Side chains at the interface of a nanobody and a Sel1 repeat protein

The nanobody covers a largely helical surface of a Sel1 repeat family protein from Luteibacter anthropi, where nonpolar side chains lie among polar and charged ones. The binding effects described here come from structures that are themselves predicted, and nothing is measured.

Target: MKFIFFAIVGAMIPWAAQALPDASNRSDAYPKAFSFNGIPAPDTLFHQQIPLLKKQASTGTADASAKAASLYEGLRKCRDLREQSSGGKADAYCKGVTQADLDSAFSWLTTAAEGGLPEATYVYATSAMDEEKRLLGTRASTSIKYEVVGKSRNYLETLAQSCNVDALRTLYDQRLKGGSLYEKDAAKAYAFQTELATLKPALIAKPERDSLASQLTPEQTSAAEAEAATYLSSRCR

Starting nanobody: QVQLVESGGGLVQAEGSLRLSCLVSGDLFSIGILGWYRQAPGKQREFVARIYPLGDTNYADSVRGRFTISKDNSKKTLYLQMGSLQPEDTAVYYCRLHLFRDYWGQGTQVTVSS

Numbering is sequential along each chain. Mutations are always in the nanobody, and the residues they contact belong to the target. Each mutant is compared with the parent sequence, the best design so far.

We begin with leucine 54 to serine, leucine 99 to glutamate and arginine 101 to leucine. In CDR2, Leu54 rests on the target's Ala100, Asp101 and Ser104; in CDR3, Leu99 lies against Phe106 and Ser107, and Arg101 against Glu147. Predicted binding is greatly reduced, with no reliable placement of the nanobody. A charge beside the target's Phe106 is one plausible cause.

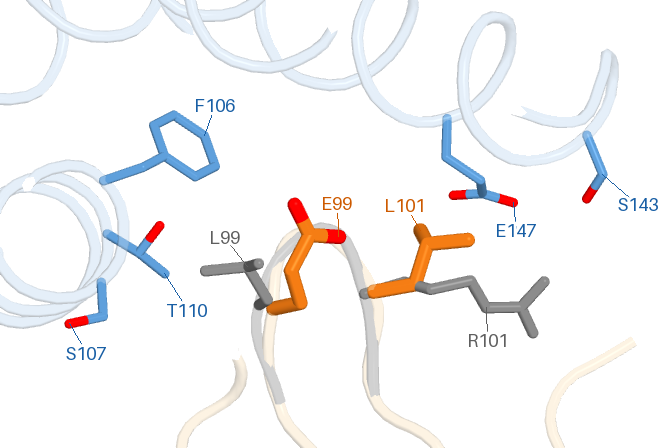
Leucine 99 to glutamate and arginine 101 to leucine, overlaid on the parent's pose near target Phe106 and Glu147, with old side chains gray, new ones orange and target residues blue. These views use one predicted model apiece and draw its polar contacts as dashes; the text goes by what most predictions agree on, which may be fewer bonds.

Histidine 98 to alanine changes a CDR3 residue that touches Thr110 and hydrogen-bonds to Glu114. This single mutation is predicted to destabilize the complex severely, leaving its arrangement uncertain. Alanine's methyl group cannot form that hydrogen bond, which suggests the bond matters.

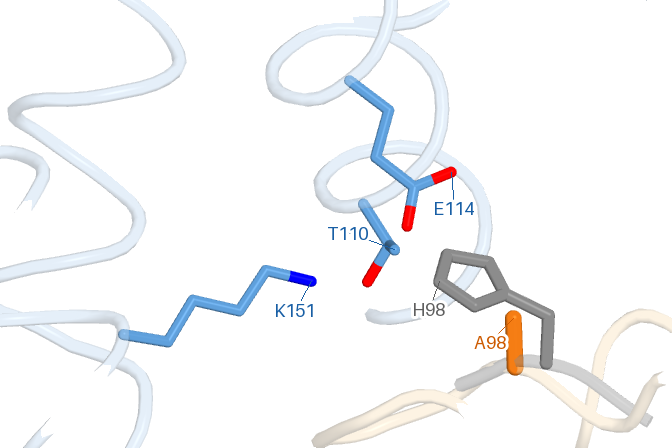
Histidine 98 to alanine, with target Thr110, Glu114 and Lys151.

Next come leucine 28 to tryptophan in CDR1, aspartate 56 to tryptophan in CDR2 and leucine 99 to tryptophan. The old residues contact Leu136, Lys54, and Phe106 with Ser107, respectively. The mutant is predicted to bind far more weakly and has no dependable pose. Any of the bulky rings might crowd the interface.

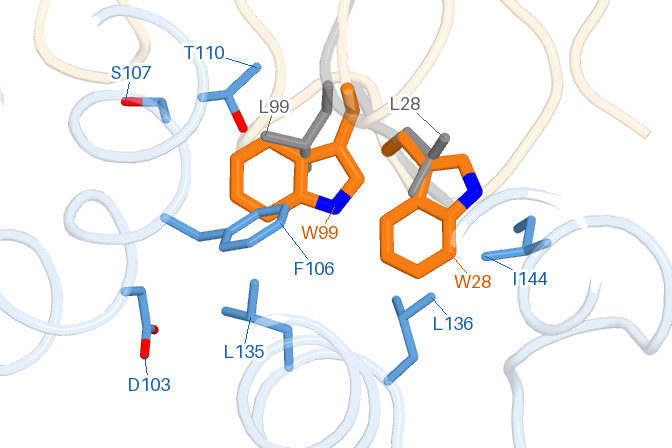
Leucines 28 and 99 to tryptophan, overlaid on the parent's pose near target Phe106 and Leu136.

Another mutant combines tyrosine 52 to histidine, histidine 98 to arginine and arginine 101 to tyrosine. Tyr52, in CDR2, lies on Ser58 and Trp108, while His98 meets Thr110 and Glu114, and Arg101 meets Glu147. Predicted binding is sharply reduced, and the model gives no trustworthy contacts. Arginine may be too long for position 98, though the mutations cannot be separated.

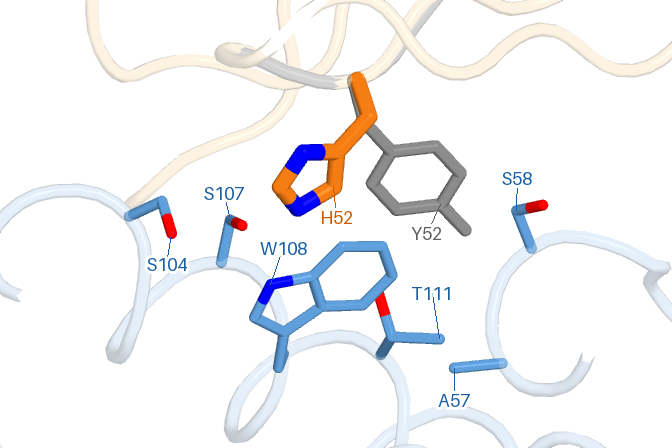
Tyrosine 52 to histidine, overlaid on the parent's pose near target Ser58 and Trp108.

Consider aspartate 56 to tryptophan, phenylalanine 100 to tyrosine and tyrosine 103 to phenylalanine. Asp56 touches Lys54, Phe100 nestles among Phe106, Glu132, Leu136, Ile144 and Val148, and Tyr103 grazes Ile144. The set is predicted to weaken binding greatly, with no clear docking. Phe100's mostly nonpolar surroundings may not tolerate a hydroxyl, but tryptophan at 56 is equally suspect.

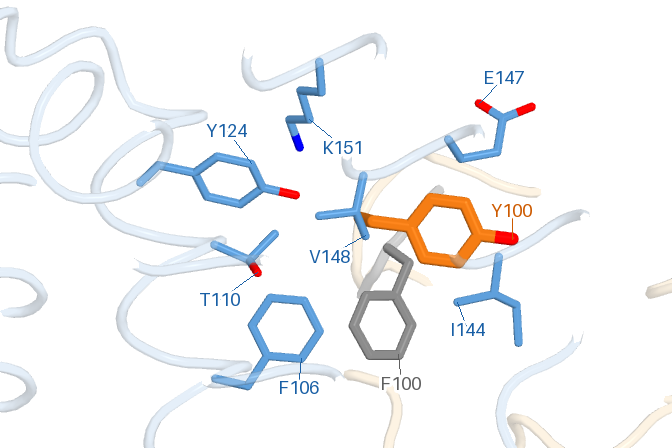
Phenylalanine 100 to tyrosine, with target Phe106, Ile144 and Val148.

Now take aspartate 27 to lysine, leucine 28 to phenylalanine and leucine 99 to aspartate. Asp27, in CDR1, forms a salt bridge with Arg139 in a target loop; Leu28 contacts Leu136, and Leu99 contacts Phe106 and Ser107. Predicted binding is much reduced and the orientation unresolved. Lysine could repel Arg139, and aspartate at 99 would bring charge to a nonpolar contact.

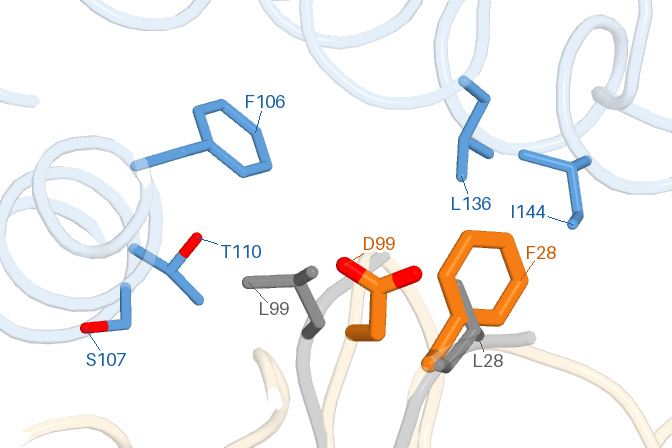
Leucine 99 to aspartate and leucine 28 to phenylalanine, overlaid on the parent's pose near target Phe106 and Leu136.

Asparagine 58 to lysine is paired with arginine 101 to glutamate. Asn58, in CDR2, touches Ser58 and Thr59 and hydrogen-bonds to the latter's backbone; Arg101 lies against Glu147. The pair is predicted to destabilize the complex strongly, and no credible pose emerges. Repulsion between the new glutamate and the target's Glu147 may contribute.

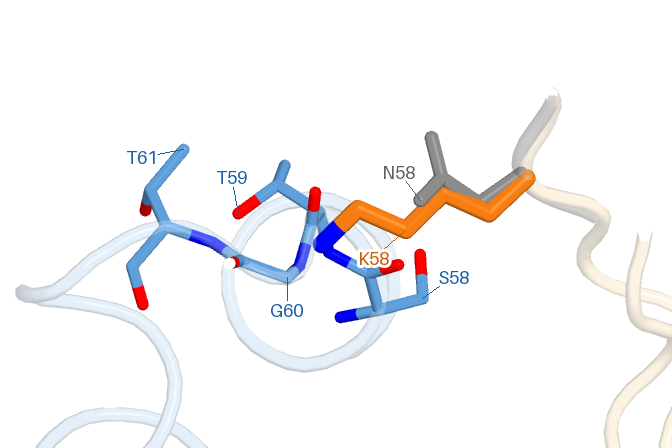
Asparagine 58 to lysine, overlaid on the parent's pose near target Ser58 and Thr59.

We turn to tyrosine 52 to histidine, leucine 54 to glutamate and arginine 101 to glycine. Tyr52 contacts Ser58 and Trp108, Leu54 contacts Ala100, Asp101 and Ser104, and Arg101 contacts Glu147. This mutant is predicted to bind more tightly and becomes the parent sequence. His52 stays against Trp108 and hydrogen-bonds to Ser107. Glu54 forms a salt bridge with the target's Lys54 and hydrogen bonds to Ser104 and Trp108, despite the like charge of the target's nearby Asp101. Gly101 only skims the surface. Better polar pairing in CDR2 may explain the gain, though no mutation is isolated.

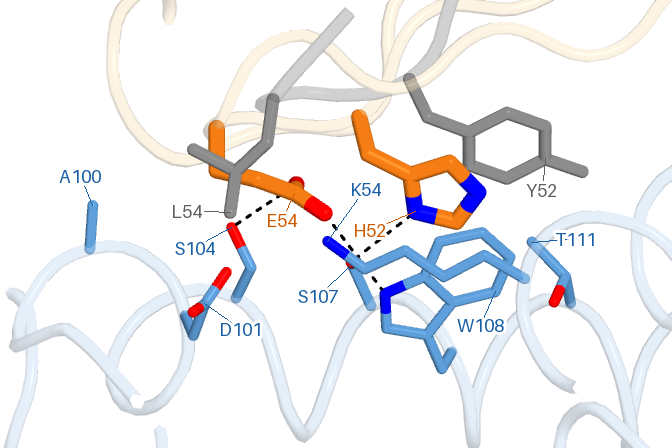
Leucine 54 to glutamate and tyrosine 52 to histidine, with target Lys54, Ser104, Ser107 and Trp108.

Isoleucine 31 to threonine accompanies leucine 99 to serine. Ile31, in CDR1, rests on Leu136; Leu99 touches Phe106, Ser107 and Thr110, and its backbone hydrogen-bonds to Tyr124. Predicted binding is greatly reduced, with the placement in doubt. Both replacements are smaller and more polar, so lost hydrophobic packing is a likely cause.

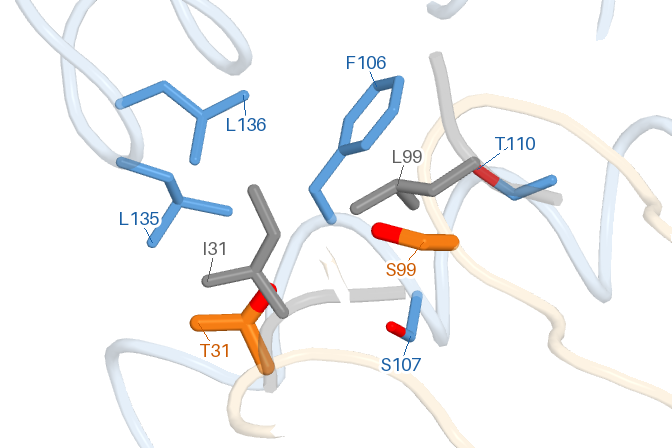
Leucine 99 to serine and isoleucine 31 to threonine, with target Phe106 and Leu136.

Proline 53 to threonine alters a CDR2 residue that sits against Ser107. The mutation is predicted to weaken binding. Thr53 touches Ser104 instead, and neighboring polar contacts rearrange, some lost and others gained. Proline restricts the backbone, so it may help hold this loop in shape.

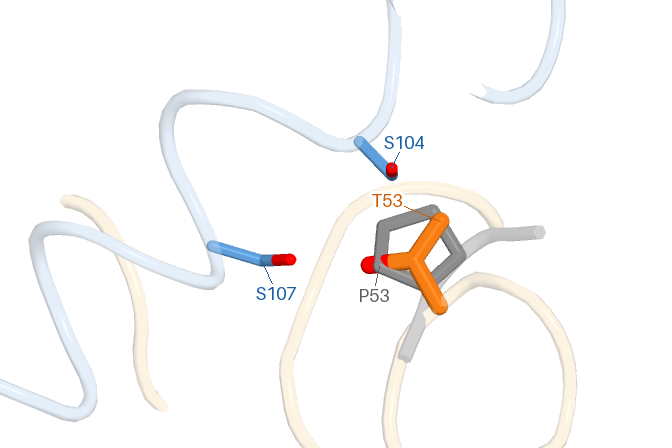
Proline 53 to threonine, with target Ser104 and Ser107.

Aspartate 56 to glutamate lengthens a side chain that touches Trp108 and forms a salt bridge with Lys54. Predicted binding is improved, and the mutation enters the parent sequence. Glu56 still touches both residues but lacks the salt bridge. The nanobody's Glu54 now packs against the target's Lys54 while losing hydrogen bonds to Ser104 and Trp108, and new bonds involve the backbone near Ser58 of the target and Leu99 of the nanobody. These exchanges do not clearly explain the gain.

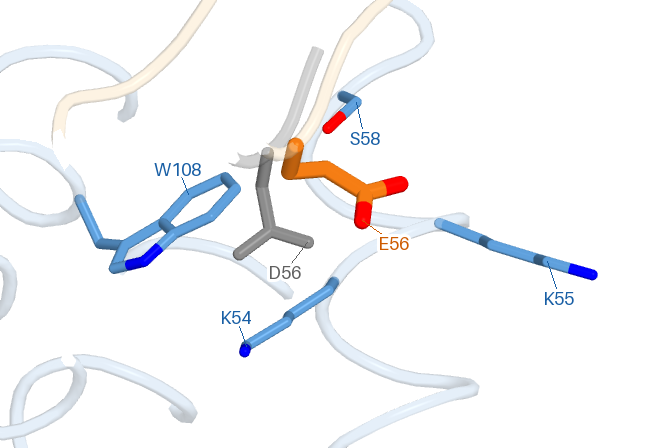
Aspartate 56 to glutamate, with target Lys54 and Trp108.

With histidine 98 to asparagine, we revisit the hydrogen bond to Glu114. Predicted binding is essentially unchanged, and the parent keeps histidine. Asn98 bonds to both Glu114 and Lys151. An amide can donate and accept hydrogen bonds, so it probably fills histidine's role where alanine cannot.

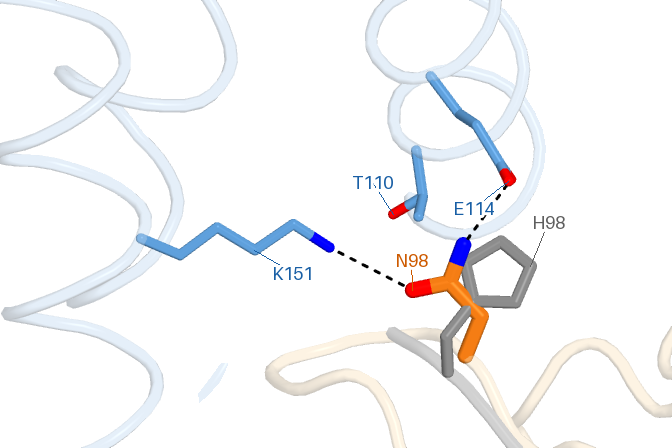
Histidine 98 to asparagine, with target Glu114 and Lys151.

Leucine 28 to arginine comes with proline 53 to isoleucine and threonine 57 to valine. Leu28 lies on Leu136 and Ile144, Pro53 lies on Ser104 and Ser107, and Thr57 brushes Ser58. The mutant is predicted to bind far more weakly, without a well-defined pose. Charge on a hydrophobic patch and loss of the proline are both possible causes.

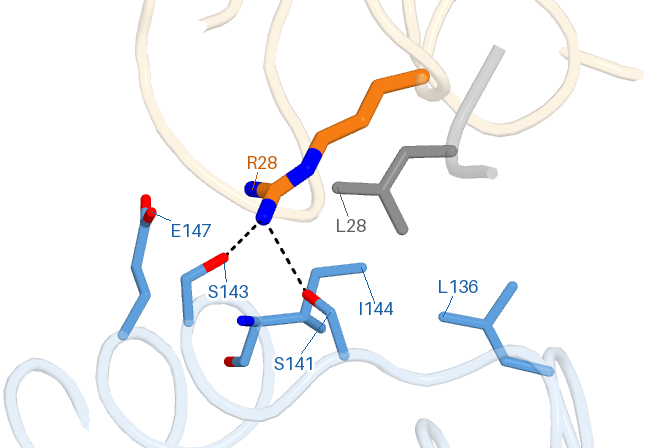
Leucine 28 to arginine, with target Leu136 and Ile144.

Next are glutamate 54 to isoleucine and glycine 101 to aspartate. Glu54 touches the target's Ala100 and Ser104 and pairs with its Lys54, while Gly101 has only glancing contact with Glu147 and Lys151. These mutations are predicted to destabilize the complex greatly, leaving no reliable geometry. Isoleucine cannot keep the salt bridge, and aspartate may repel Glu147.

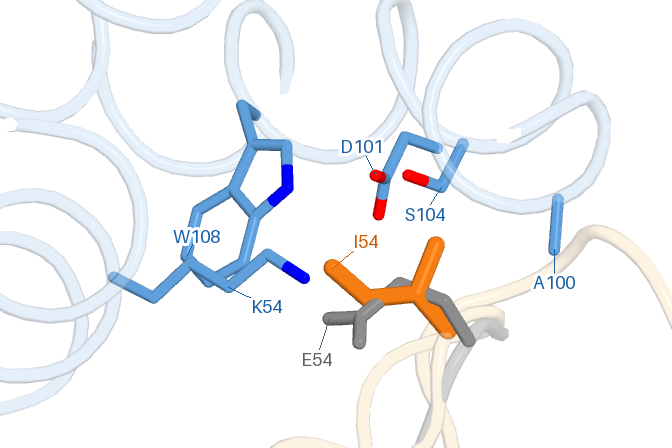
Glutamate 54 to isoleucine, overlaid on the parent's pose near target Lys54, Ala100 and Ser104.

Asparagine 58 to alanine is combined with histidine 98 to asparagine. Asn58 touches the target's Ser58 and hydrogen-bonds to its backbone; His98 bonds to Glu114. The pair is predicted to strengthen binding, and both are carried forward. Ala58 still touches Ser58, Asn98 bonds to Glu114 and Lys151, and the nanobody's Arg50 gains a hydrogen bond to the backbone of target Ala57. Since Asn98 alone is neutral, alanine probably supplies the gain, alone or with it, perhaps by making room for Arg50.

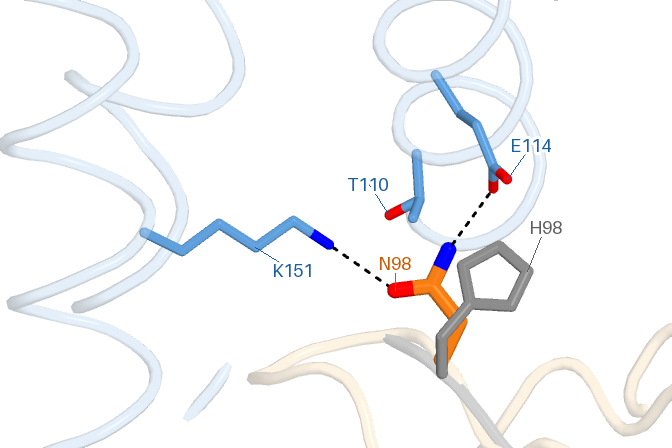
Histidine 98 to asparagine, with target Thr110, Glu114 and Lys151.

Another mutant carries arginine 96 to tyrosine and leucine 99 to arginine, both in CDR3. Arg96 forms a salt bridge with Glu114; Leu99 contacts Phe106 and Ser107, with a backbone bond to Tyr124. Predicted binding is severely reduced, and no convincing complex appears. Removing an ion pair or putting charge beside Phe106 could each be responsible.

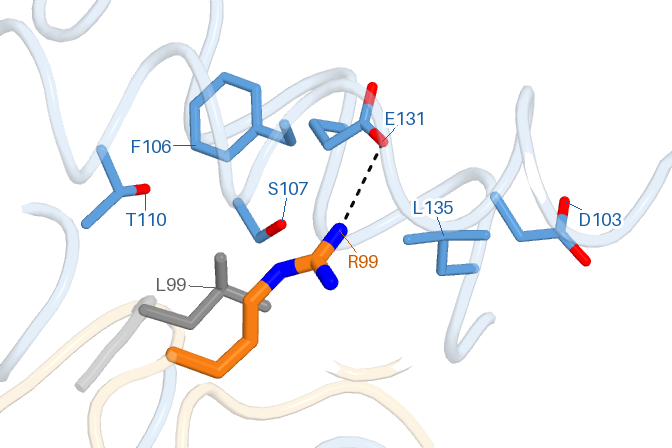
Leucine 99 to arginine, with target Phe106, Ser107 and Thr110.

Proline 53 to asparagine joins leucine 99 to phenylalanine. Pro53 rests on Ser104 and Ser107, and Leu99 on Phe106 and Ser107. The mutant is predicted to bind much more weakly, its position uncertain. Phenylalanine is nonpolar but may be the wrong shape, and losing proline may suffice to weaken the interface.

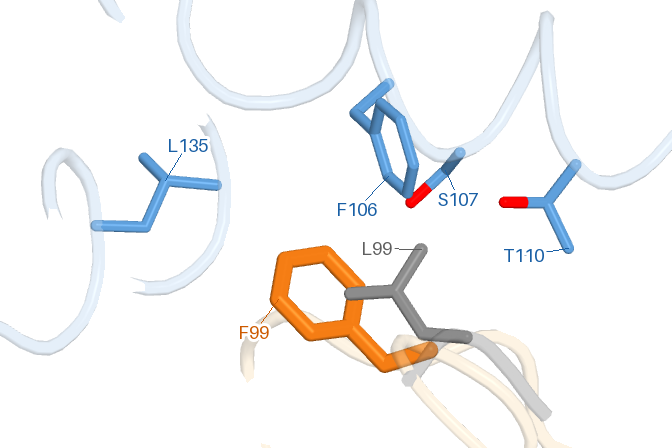
Leucine 99 to phenylalanine, with target Phe106 and Ser107.

The best design overall carries His52, Glu54, Glu56, Ala58, Asn98 and Gly101. Its predicted binding is greatly improved over the start, and its interface is modelled with confidence.

Final nanobody: QVQLVESGGGLVQAEGSLRLSCLVSGDLFSIGILGWYRQAPGKQREFVARIHPEGETAYADSVRGRFTISKDNSKKTLYLQMGSLQPEDTAVYYCRLNLFGDYWGQGTQVTVSS

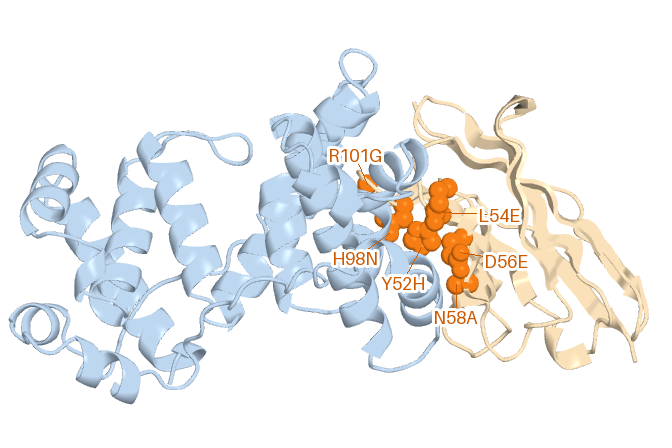
The final complex, with the target pale blue, the nanobody pale orange and side chains that differ from the start as orange spheres.

For this target, the predictions favor a hydrophobic center with polar partners around it. The nanobody's Leu28, Ile31, Leu99 and Phe100 cover the target's Phe106, Leu135, Leu136, Ile144 and Val148. Every mutant that replaces one of them with a charged, more polar or bulkier residue has far weaker predicted binding, although always alongside other mutations.

At the target's Glu114, the predictions favor histidine or asparagine at nanobody position 98, with Arg96 supplying a salt bridge. In CDR2 they favor His52 against target Ser107 and Trp108, a rigid Pro53, glutamates at 54 and 56 beside target Lys54, and a small alanine at 58. The clearest changes to avoid are alanine at 98 and threonine at 53, each unfavorable alone. More tentatively, the predictions argue against tryptophan at 56 and against an acid at nanobody position 101, where glycine sits near the target's Glu147.